# Changes to a nanobody against a mangrove receptor-like protein

Target, receptor-like protein 12 isoform X1 from Rhizophora mucronata (possibly a single domain): MEVLDLYWNNFQNNILLSLGEITSLRSLNLSSNNFKGSFPVEELKALEHLETLDVSSNDFSDPPKVQDFKSWKNLIILNLEGNVFNNNILPFVSTLTSLKTLNLGWNNLGASVSAIGIVIL

Starting nanobody (VHH): QVQLVESGGGSVQAGGSLRLSCAASGNTSNILIMGWFRQAPGKEREGVAALLVGSGITYYADSVKGRFTVSLDNAKNTVYLQMNSLKPEDTALYYCAALVLVTDPETGDDDTYDYWGQGTQVTVSA

Computed backbone of the complex, before any changes:
Amino acid sequence: MEVLDLYWNNFQNNILLSLGEITSLRSLNLSSNNFKGSFPVEELKALEHLETLDVSSNDFSDPPKVQDFKSWKNLIILNLEGNVFNNNILPFVSTLTSLKTLNLGWNNLGASVSAIGIVIL
Amino acid sequence: QVQLVESGGGSVQAGGSLRLSCAASGNTSNILIMGWFRQAPGKEREGVAALLVGSGITYYADSVKGRFTVSLDNAKNTVYLQMNSLKPEDTALYYCAALVLVTDPETGDDDTYDYWGQGTQVTVSA
Repeated sequence: MEVLDLYWNNFQNNILLSLGEITSLRSLNLSSNNFKGSFPVEELKALEHLETLDVSSNDFSDPPKVQDFKSWKNLIILNLEGNVFNNNILPFVSTLTSLKTLNLGWNNLGASVSAIGIVIL
Repeated sequence: QVQLVESGGGSVQAGGSLRLSCAASGNTSNILIMGWFRQAPGKEREGVAALLVGSGITYYADSVKGRFTVSLDNAKNTVYLQMNSLKPEDTALYYCAALVLVTDPETGDDDTYDYWGQGTQVTVSA
């Protein structure tokens, strides 16, 4: 299984570990669910082939608690739109060196430089 | 603790090009974003273009997409703004800006701060 689309459901954080077992995934869509808390690096880090991750329209608020994140070397598209992240997500996103598209619209980023409209489609 | 110095502003006729430079110095290892803002007389300051350091992702205001390019030379801690196909409405004072992560050494708490350059004038005549 390389593509899993769980768009528009009522899933909560308890499924994330099971999703992390599907290590062949290249595209994972978790948009419009009831996820919350920390961005799920610990649960999903084994998805080494991941190219696209969409977690938009959830209630994520906190950066992952992992230091020195080295996985997801193939991640090209990350959609975080419509969550409740603030600027403290930026150090984690900066570790994703293959990333080409990032959407952080409709979050709680601070004003000024971070509010330059970090929305890429 | 981060100083930003812009250069490369000037006057040009519509359709022309300019390249702005912004050199960062000081504690530059924790810069998260570098970007460009502009302010025309009587208007609010607006974001023009930015680059997320590390990933290299860039952002552009709709009014400049396809005409402006932001880039970073990590070795020199210098961000550039290449401005092509300039229009009179691009006339403004252009500011370099940086978002910097600061960690409190006593508590380990992280916070972010904005740093601004002094600005460089760009004037585009019809």

The site on the target includes one helical stretch around Asn87, Leu90, Pro91 and Ser94, another around Ser112, Val113 and Ile116, and a loop and strand running from Leu96 to Leu104. Much of it is nonpolar, with polar side chains interspersed. Residues are numbered sequentially along each chain, without an antibody numbering scheme.

All structures and outcomes here are computed predictions, not measurements. Each mutant is compared with its parent, the best design up to that point.

## L101T

Predicted affinity falls with L101T in CDR3. The binder's Leu101 rests against target Pro91, which threonine only grazes, and the backbone hydrogen bond from binder Val53 to target Ser94 also disappears. A shorter, more polar side chain probably covers the proline ring less well. Leucine stays.

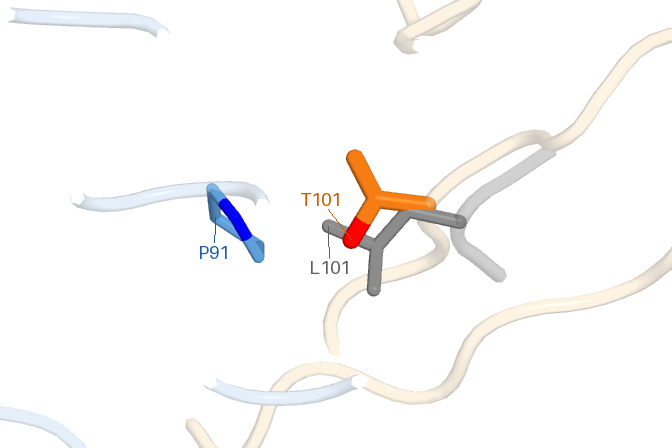
L101T beside target Pro91, with the old side chain in gray, the new one in orange and the target in blue. Here and below, any dashes link polar atoms that lie close in one sampled model; a bond that most other predictions lack is treated as absent in the text.

## L32F

The CDR1 change L32F makes predicted affinity fall sharply. In the parent, binder Leu32 also lies against target Pro91. The mutant cannot be placed reliably on the target, so its contacts are unknown. Both side chains are hydrophobic, which suggests that the ring's bulk or shape is the problem.

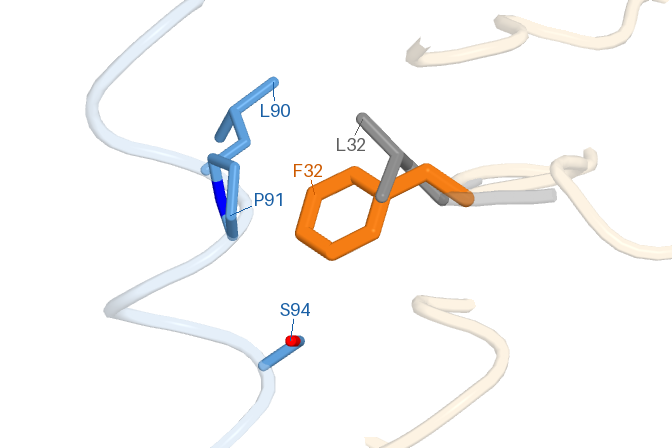
L32F with target Leu90, Pro91 and Ser94.

## I33Y and Y59L

Together, I33Y in CDR1 and Y59L in CDR2 bring a large fall in predicted affinity. The parent's Ile33 meets target Val113 and Ser114, while its Tyr59 lies along target Gly117 to Ile120. One change adds a ring and hydroxyl and the other removes them. No dependable model of the complex emerges, and either could be responsible.

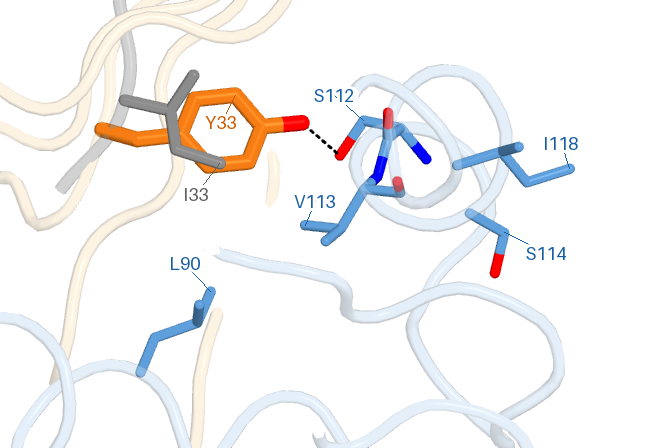
I33Y among target Leu90, Val113, Ser114 and Ile118.

## L52T and I57M

With L52T and I57M, both in CDR2, predicted affinity falls steeply. Binder Leu52 skims target Leu90, Val93, Ser94 and Leu102, and binder Ile57 sits against target Leu99, Lys100, Leu102 and Ile120. Threonine may suit its largely nonpolar surroundings poorly, and methionine lacks isoleucine's compact branching, but the mutant's placement is too uncertain to support either explanation.

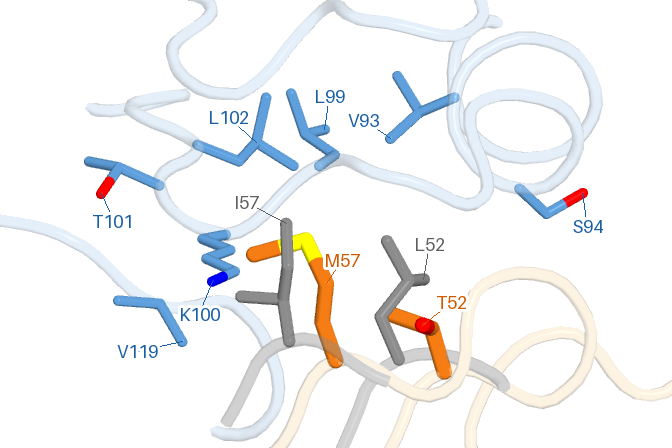
L52T and I57M near target Val93, Ser94 and Leu99 to Leu102.

## I57L and T112V

Pairing I57L in CDR2 with T112V in CDR3 lowers predicted affinity. Of isoleucine's target partners, binder Leu57 keeps only Lys100. Binder Val112 still touches target Asn87 but lacks the hydroxyl with which threonine can hydrogen-bond to it. The bond from binder Val53 to target Ser94 goes too. Both changes roughly preserve size, so branching or polarity may matter, though their effects cannot be separated.

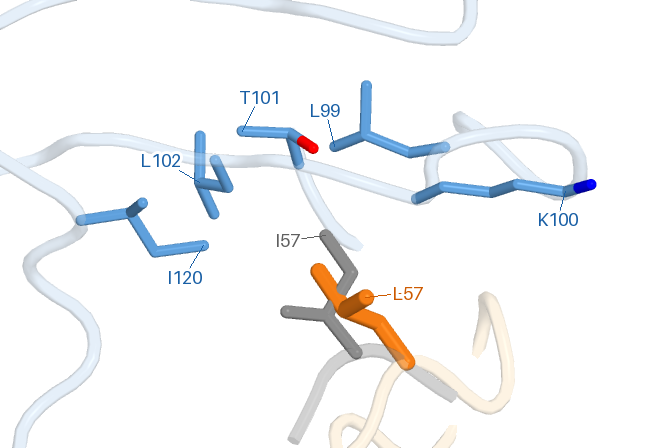
I57L with target Leu99 to Leu102 and Ile120.

## S55Y and D114K

The mutant carrying S55Y in CDR2 and D114K in CDR3 shows a large fall in predicted affinity. Binder Ser55 lightly brushes the target around Ser94 and Thr97, and binder Asp114 contacts target Ser112 and Val113. Crowding by tyrosine and the charge reversal are both plausible causes, but there is no reliable structure to tell them apart.

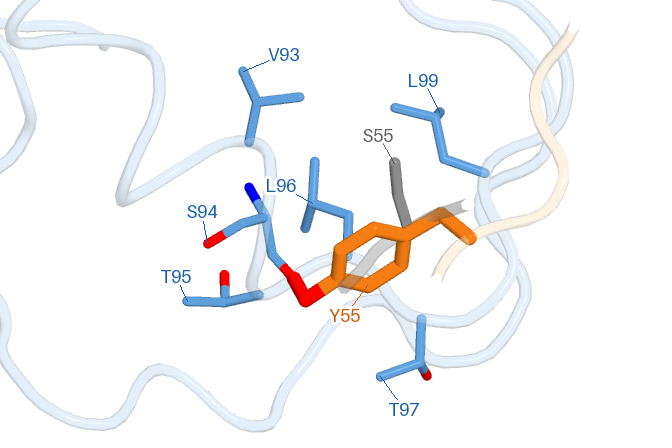
S55Y beside target Val93 to Thr97 and Leu99.

## L52V

On its own, L52V in CDR2 causes predicted affinity to fall. Binder Leu52 is within loose reach of target Leu90, Val93, Ser94 and Leu102, whereas valine just reaches Ser94. Binder Ile33 gains target Leu90, but binder Ile57 loses target Lys100. Shortening this side chain seems to leave a nonpolar space less well filled. The starting design remains the parent.

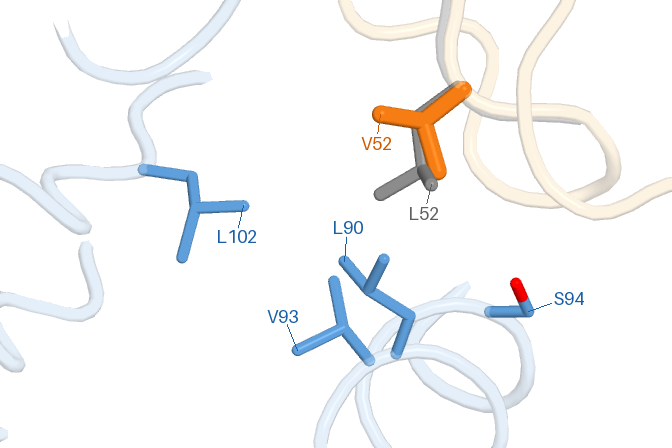
L52V with target Leu90, Val93, Ser94 and Leu102.

## A50M and A97W

When A50M in CDR2 is combined with A97W in CDR3, predicted affinity rises. Binder Ala50 has no consistent partner, and binder Ala97 hardly reaches target Val113. The new methionine meets target Val113 and Ile116, and the tryptophan covers target Ser112 and Val113. The binder's framework residue Phe37 trades target Val113 and Ile116 for Ser112 and Ala115.

Burying more of this helix probably outweighs the loss of the hydrogen bond from binder Val53, though neither change can be credited alone. Both are carried forward.

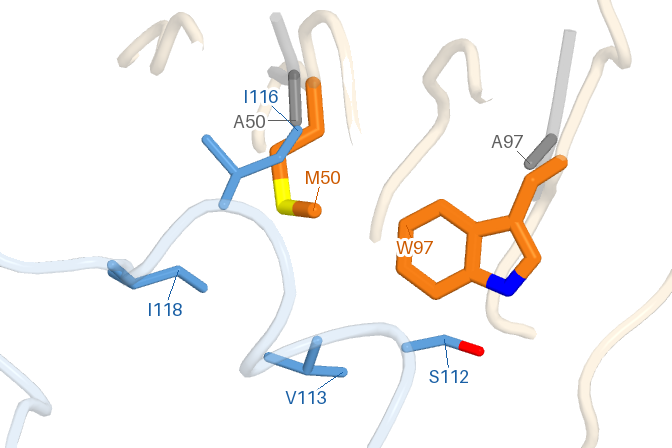
A50M and A97W with target Ser112, Val113, Ile116 and Ile118.

## L52F and L99I

Adding L52F in CDR2 and L99I in CDR3 raises predicted affinity. Both leucines make only glancing contacts in the parent. Binder Phe52 now presses against target Leu90 and Leu102, and binder Ile99 settles against target Val113, although binder Thr112 loses its hydrogen bond to target Asn87.

A ring filling spare nonpolar space would fit the earlier fall with valine, but isoleucine may contribute as well. This mutant becomes the parent.

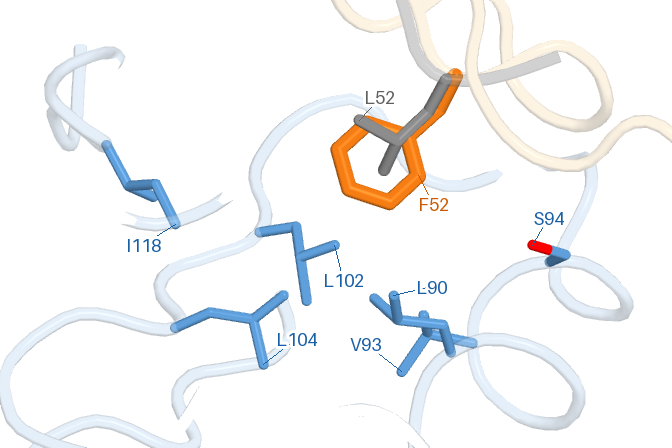
L52F among target Leu90, Val93, Leu102 and Leu104.

## Y113E

Predicted affinity rises with Y113E in CDR3. Neither tyrosine nor glutamate holds a lasting contact with the target, but their neighbours gain some. Binder Thr112 recovers its hydrogen bond to target Asn87 and reaches Leu90, while binder Asp110 meets target Pro91. The effect appears indirect, perhaps through the way the loop sits. Glu113 is kept in the new parent.

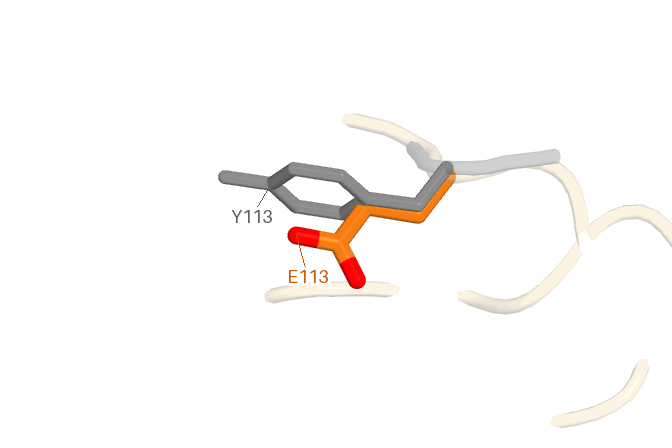
Y113E, with no target residue near enough to be drawn.

## W97Y and D111Y

The CDR3 changes W97Y and D111Y send predicted affinity sharply down. Binder Trp97 spans target Ser112, Val113 and Ile116, while tyrosine keeps only Ser112. Binder position 111 stays at the fringe, near target Asn88. Hydrogen bonds from binder Thr112 to target Asn87 and from binder Asp114 to target Ser112 also vanish. Reduced cover of the helix is a likely cause, though Tyr111 could also disturb the binder's loop.

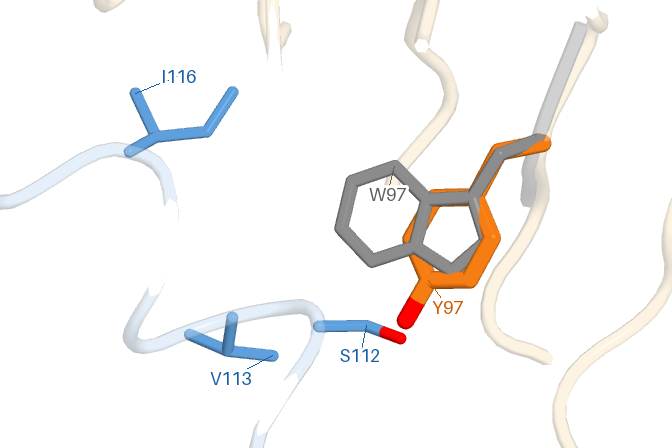
W97Y beside target Ser112, Val113 and Ile116.

## D110E

D110E in CDR3 leaves predicted affinity essentially unchanged. Either acidic side chain lies against target Pro91, and the extra methylene brings no new contact. This position seems to tolerate a little more length when the charge is preserved. The parent keeps Asp110.

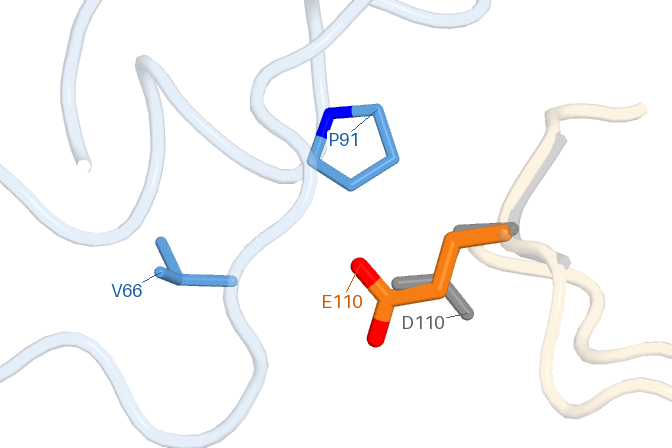
D110E with target Val66 and Pro91.

## L32E and F52H

With L32E in CDR1 and F52H in CDR2, predicted affinity falls far below the parent's. Binder Leu32 contacts target Leu90 and Pro91, and binder Phe52 contacts target Leu90 and Leu102. The mutant has no trustworthy bound arrangement. Burying a carboxylate or a polar ring against these nonpolar residues would be expected to cost hydration with little in return, so either change could be at fault.

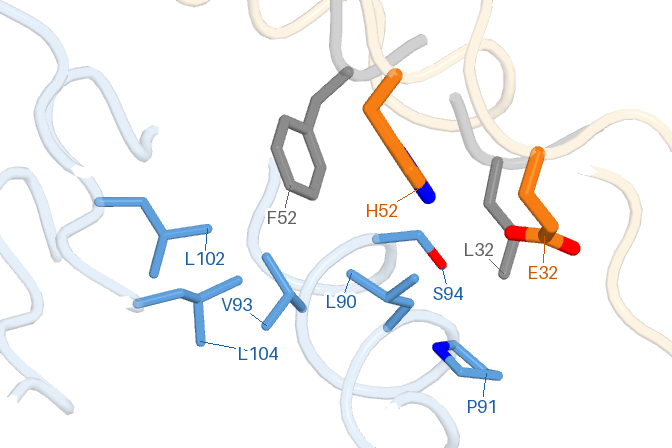
L32E and F52H near target Leu90, Pro91, Val93 and Leu102.

## I57A and W97A

Trimming side chains with I57A in CDR2 and W97A in CDR3 produces a steep fall in predicted affinity. Binder position 57 gives up target Leu99, Lys100 and Thr101 and touches Leu121 instead, while binder Ala97 has no stable partner. The nanobody shifts, separating its Leu32 and Phe52 from target Leu90. One or both of the larger side chains probably help hold it in position.

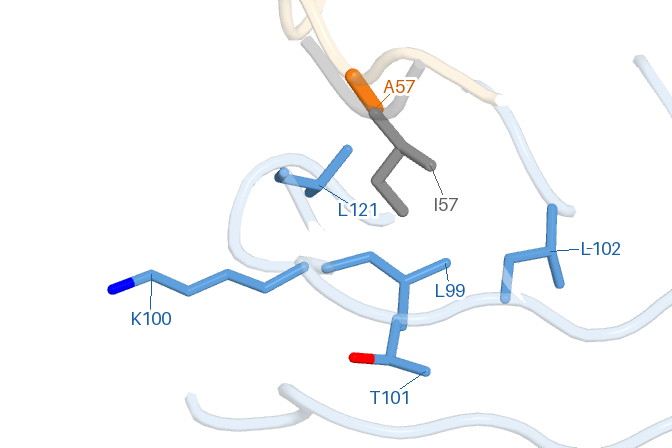
I57A with target Leu99 to Leu102 and Leu121.

## S55D and L101I

For S55D in CDR2 together with L101I in CDR3, the fall in predicted affinity is large. The parent's Ser55 sits against target Thr97, whereas aspartate only skims that loop. Binder Ile101 keeps leucine's contact with target Pro91. Elsewhere, binder Ile57 loses target Thr101 and binder Thr112 loses target Leu90. The new charge may be poorly accommodated, but these modest differences do not fully explain so large a fall.

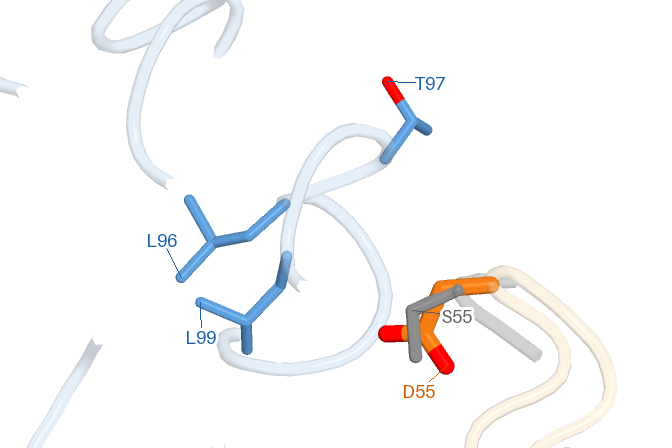
S55D beside target Leu96, Thr97 and Leu99.

## D110I

Predicted affinity falls with the CDR3 change D110I. Isoleucine retains aspartate's contact with target Pro91 and adds Asn88, but binder Thr112 comes away from target Leu90 and Pro91. Since glutamate is tolerated here, an acidic side chain may support the loop's arrangement better than a branched hydrophobic one. The change is not kept.

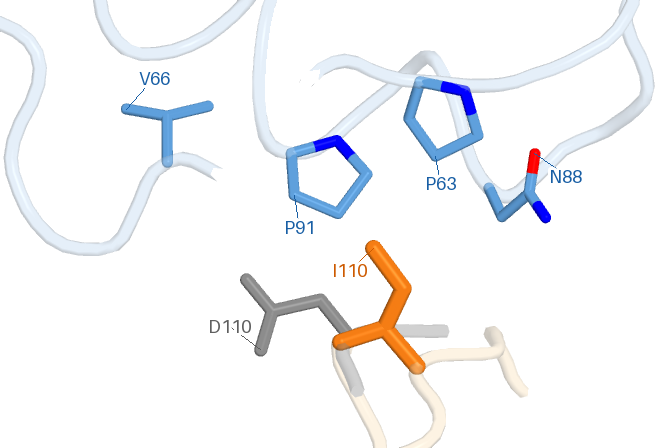
D110I with target Pro63, Val66, Asn88 and Pro91.

## A50M, L52F, A97W, L99I and Y113E together

The best design overall carries these five changes: QVQLVESGGGSVQAGGSLRLSCAASGNTSNILIMGWFRQAPGKEREGVAMLFVGSGITYYADSVKGRFTVSLDNAKNTVYLQMNSLKPEDTALYYCWAIVLVTDPETGDDDTEDYWGQGTQVTVSA

Its predicted affinity is far above that of the starting nanobody, and its interface is modelled with confidence.

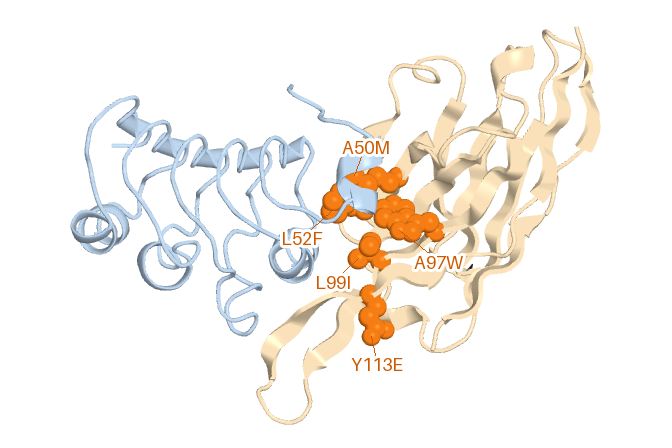
The whole final complex, with the target in pale blue, the binder in pale orange and the side chains that differ from the start as orange spheres.

## What this target wants from a binder

The predictions favor broad hydrophobic cover of both helical stretches. Around target Ser112 to Ile116, this comes from the binder's large Trp97, supported by Met50, Ile99 and framework Phe37. Around target Leu90 and Pro91, it comes from the binder's aliphatic Leu32, Ile33 and Leu101, with its aromatic Phe52 bridging to target Leu102. The added hydrophobic residues arrive in pairs, so their individual shares are uncertain.

Along the target's loop and strand, the favored binder has a small, neutral Ser55, a branched Ile57 and a Tyr59 that hydrogen-bonds to the backbone of target Leu102. In CDR3, it keeps polar Thr112 and Asp114 as hydrogen-bond partners for target Asn87 and Ser112, respectively. Acidic residues are favored at binder positions 110 and 113, the latter without direct contact.

Single changes argue against phenylalanine at binder position 32, valine at 52, threonine at 101 and isoleucine at 110. Paired changes suggest, less certainly, avoiding smaller residues at 97, replacements for Ile57, bulk or charge at 55, and polar groups at 32 and 52, which face the target's leucines.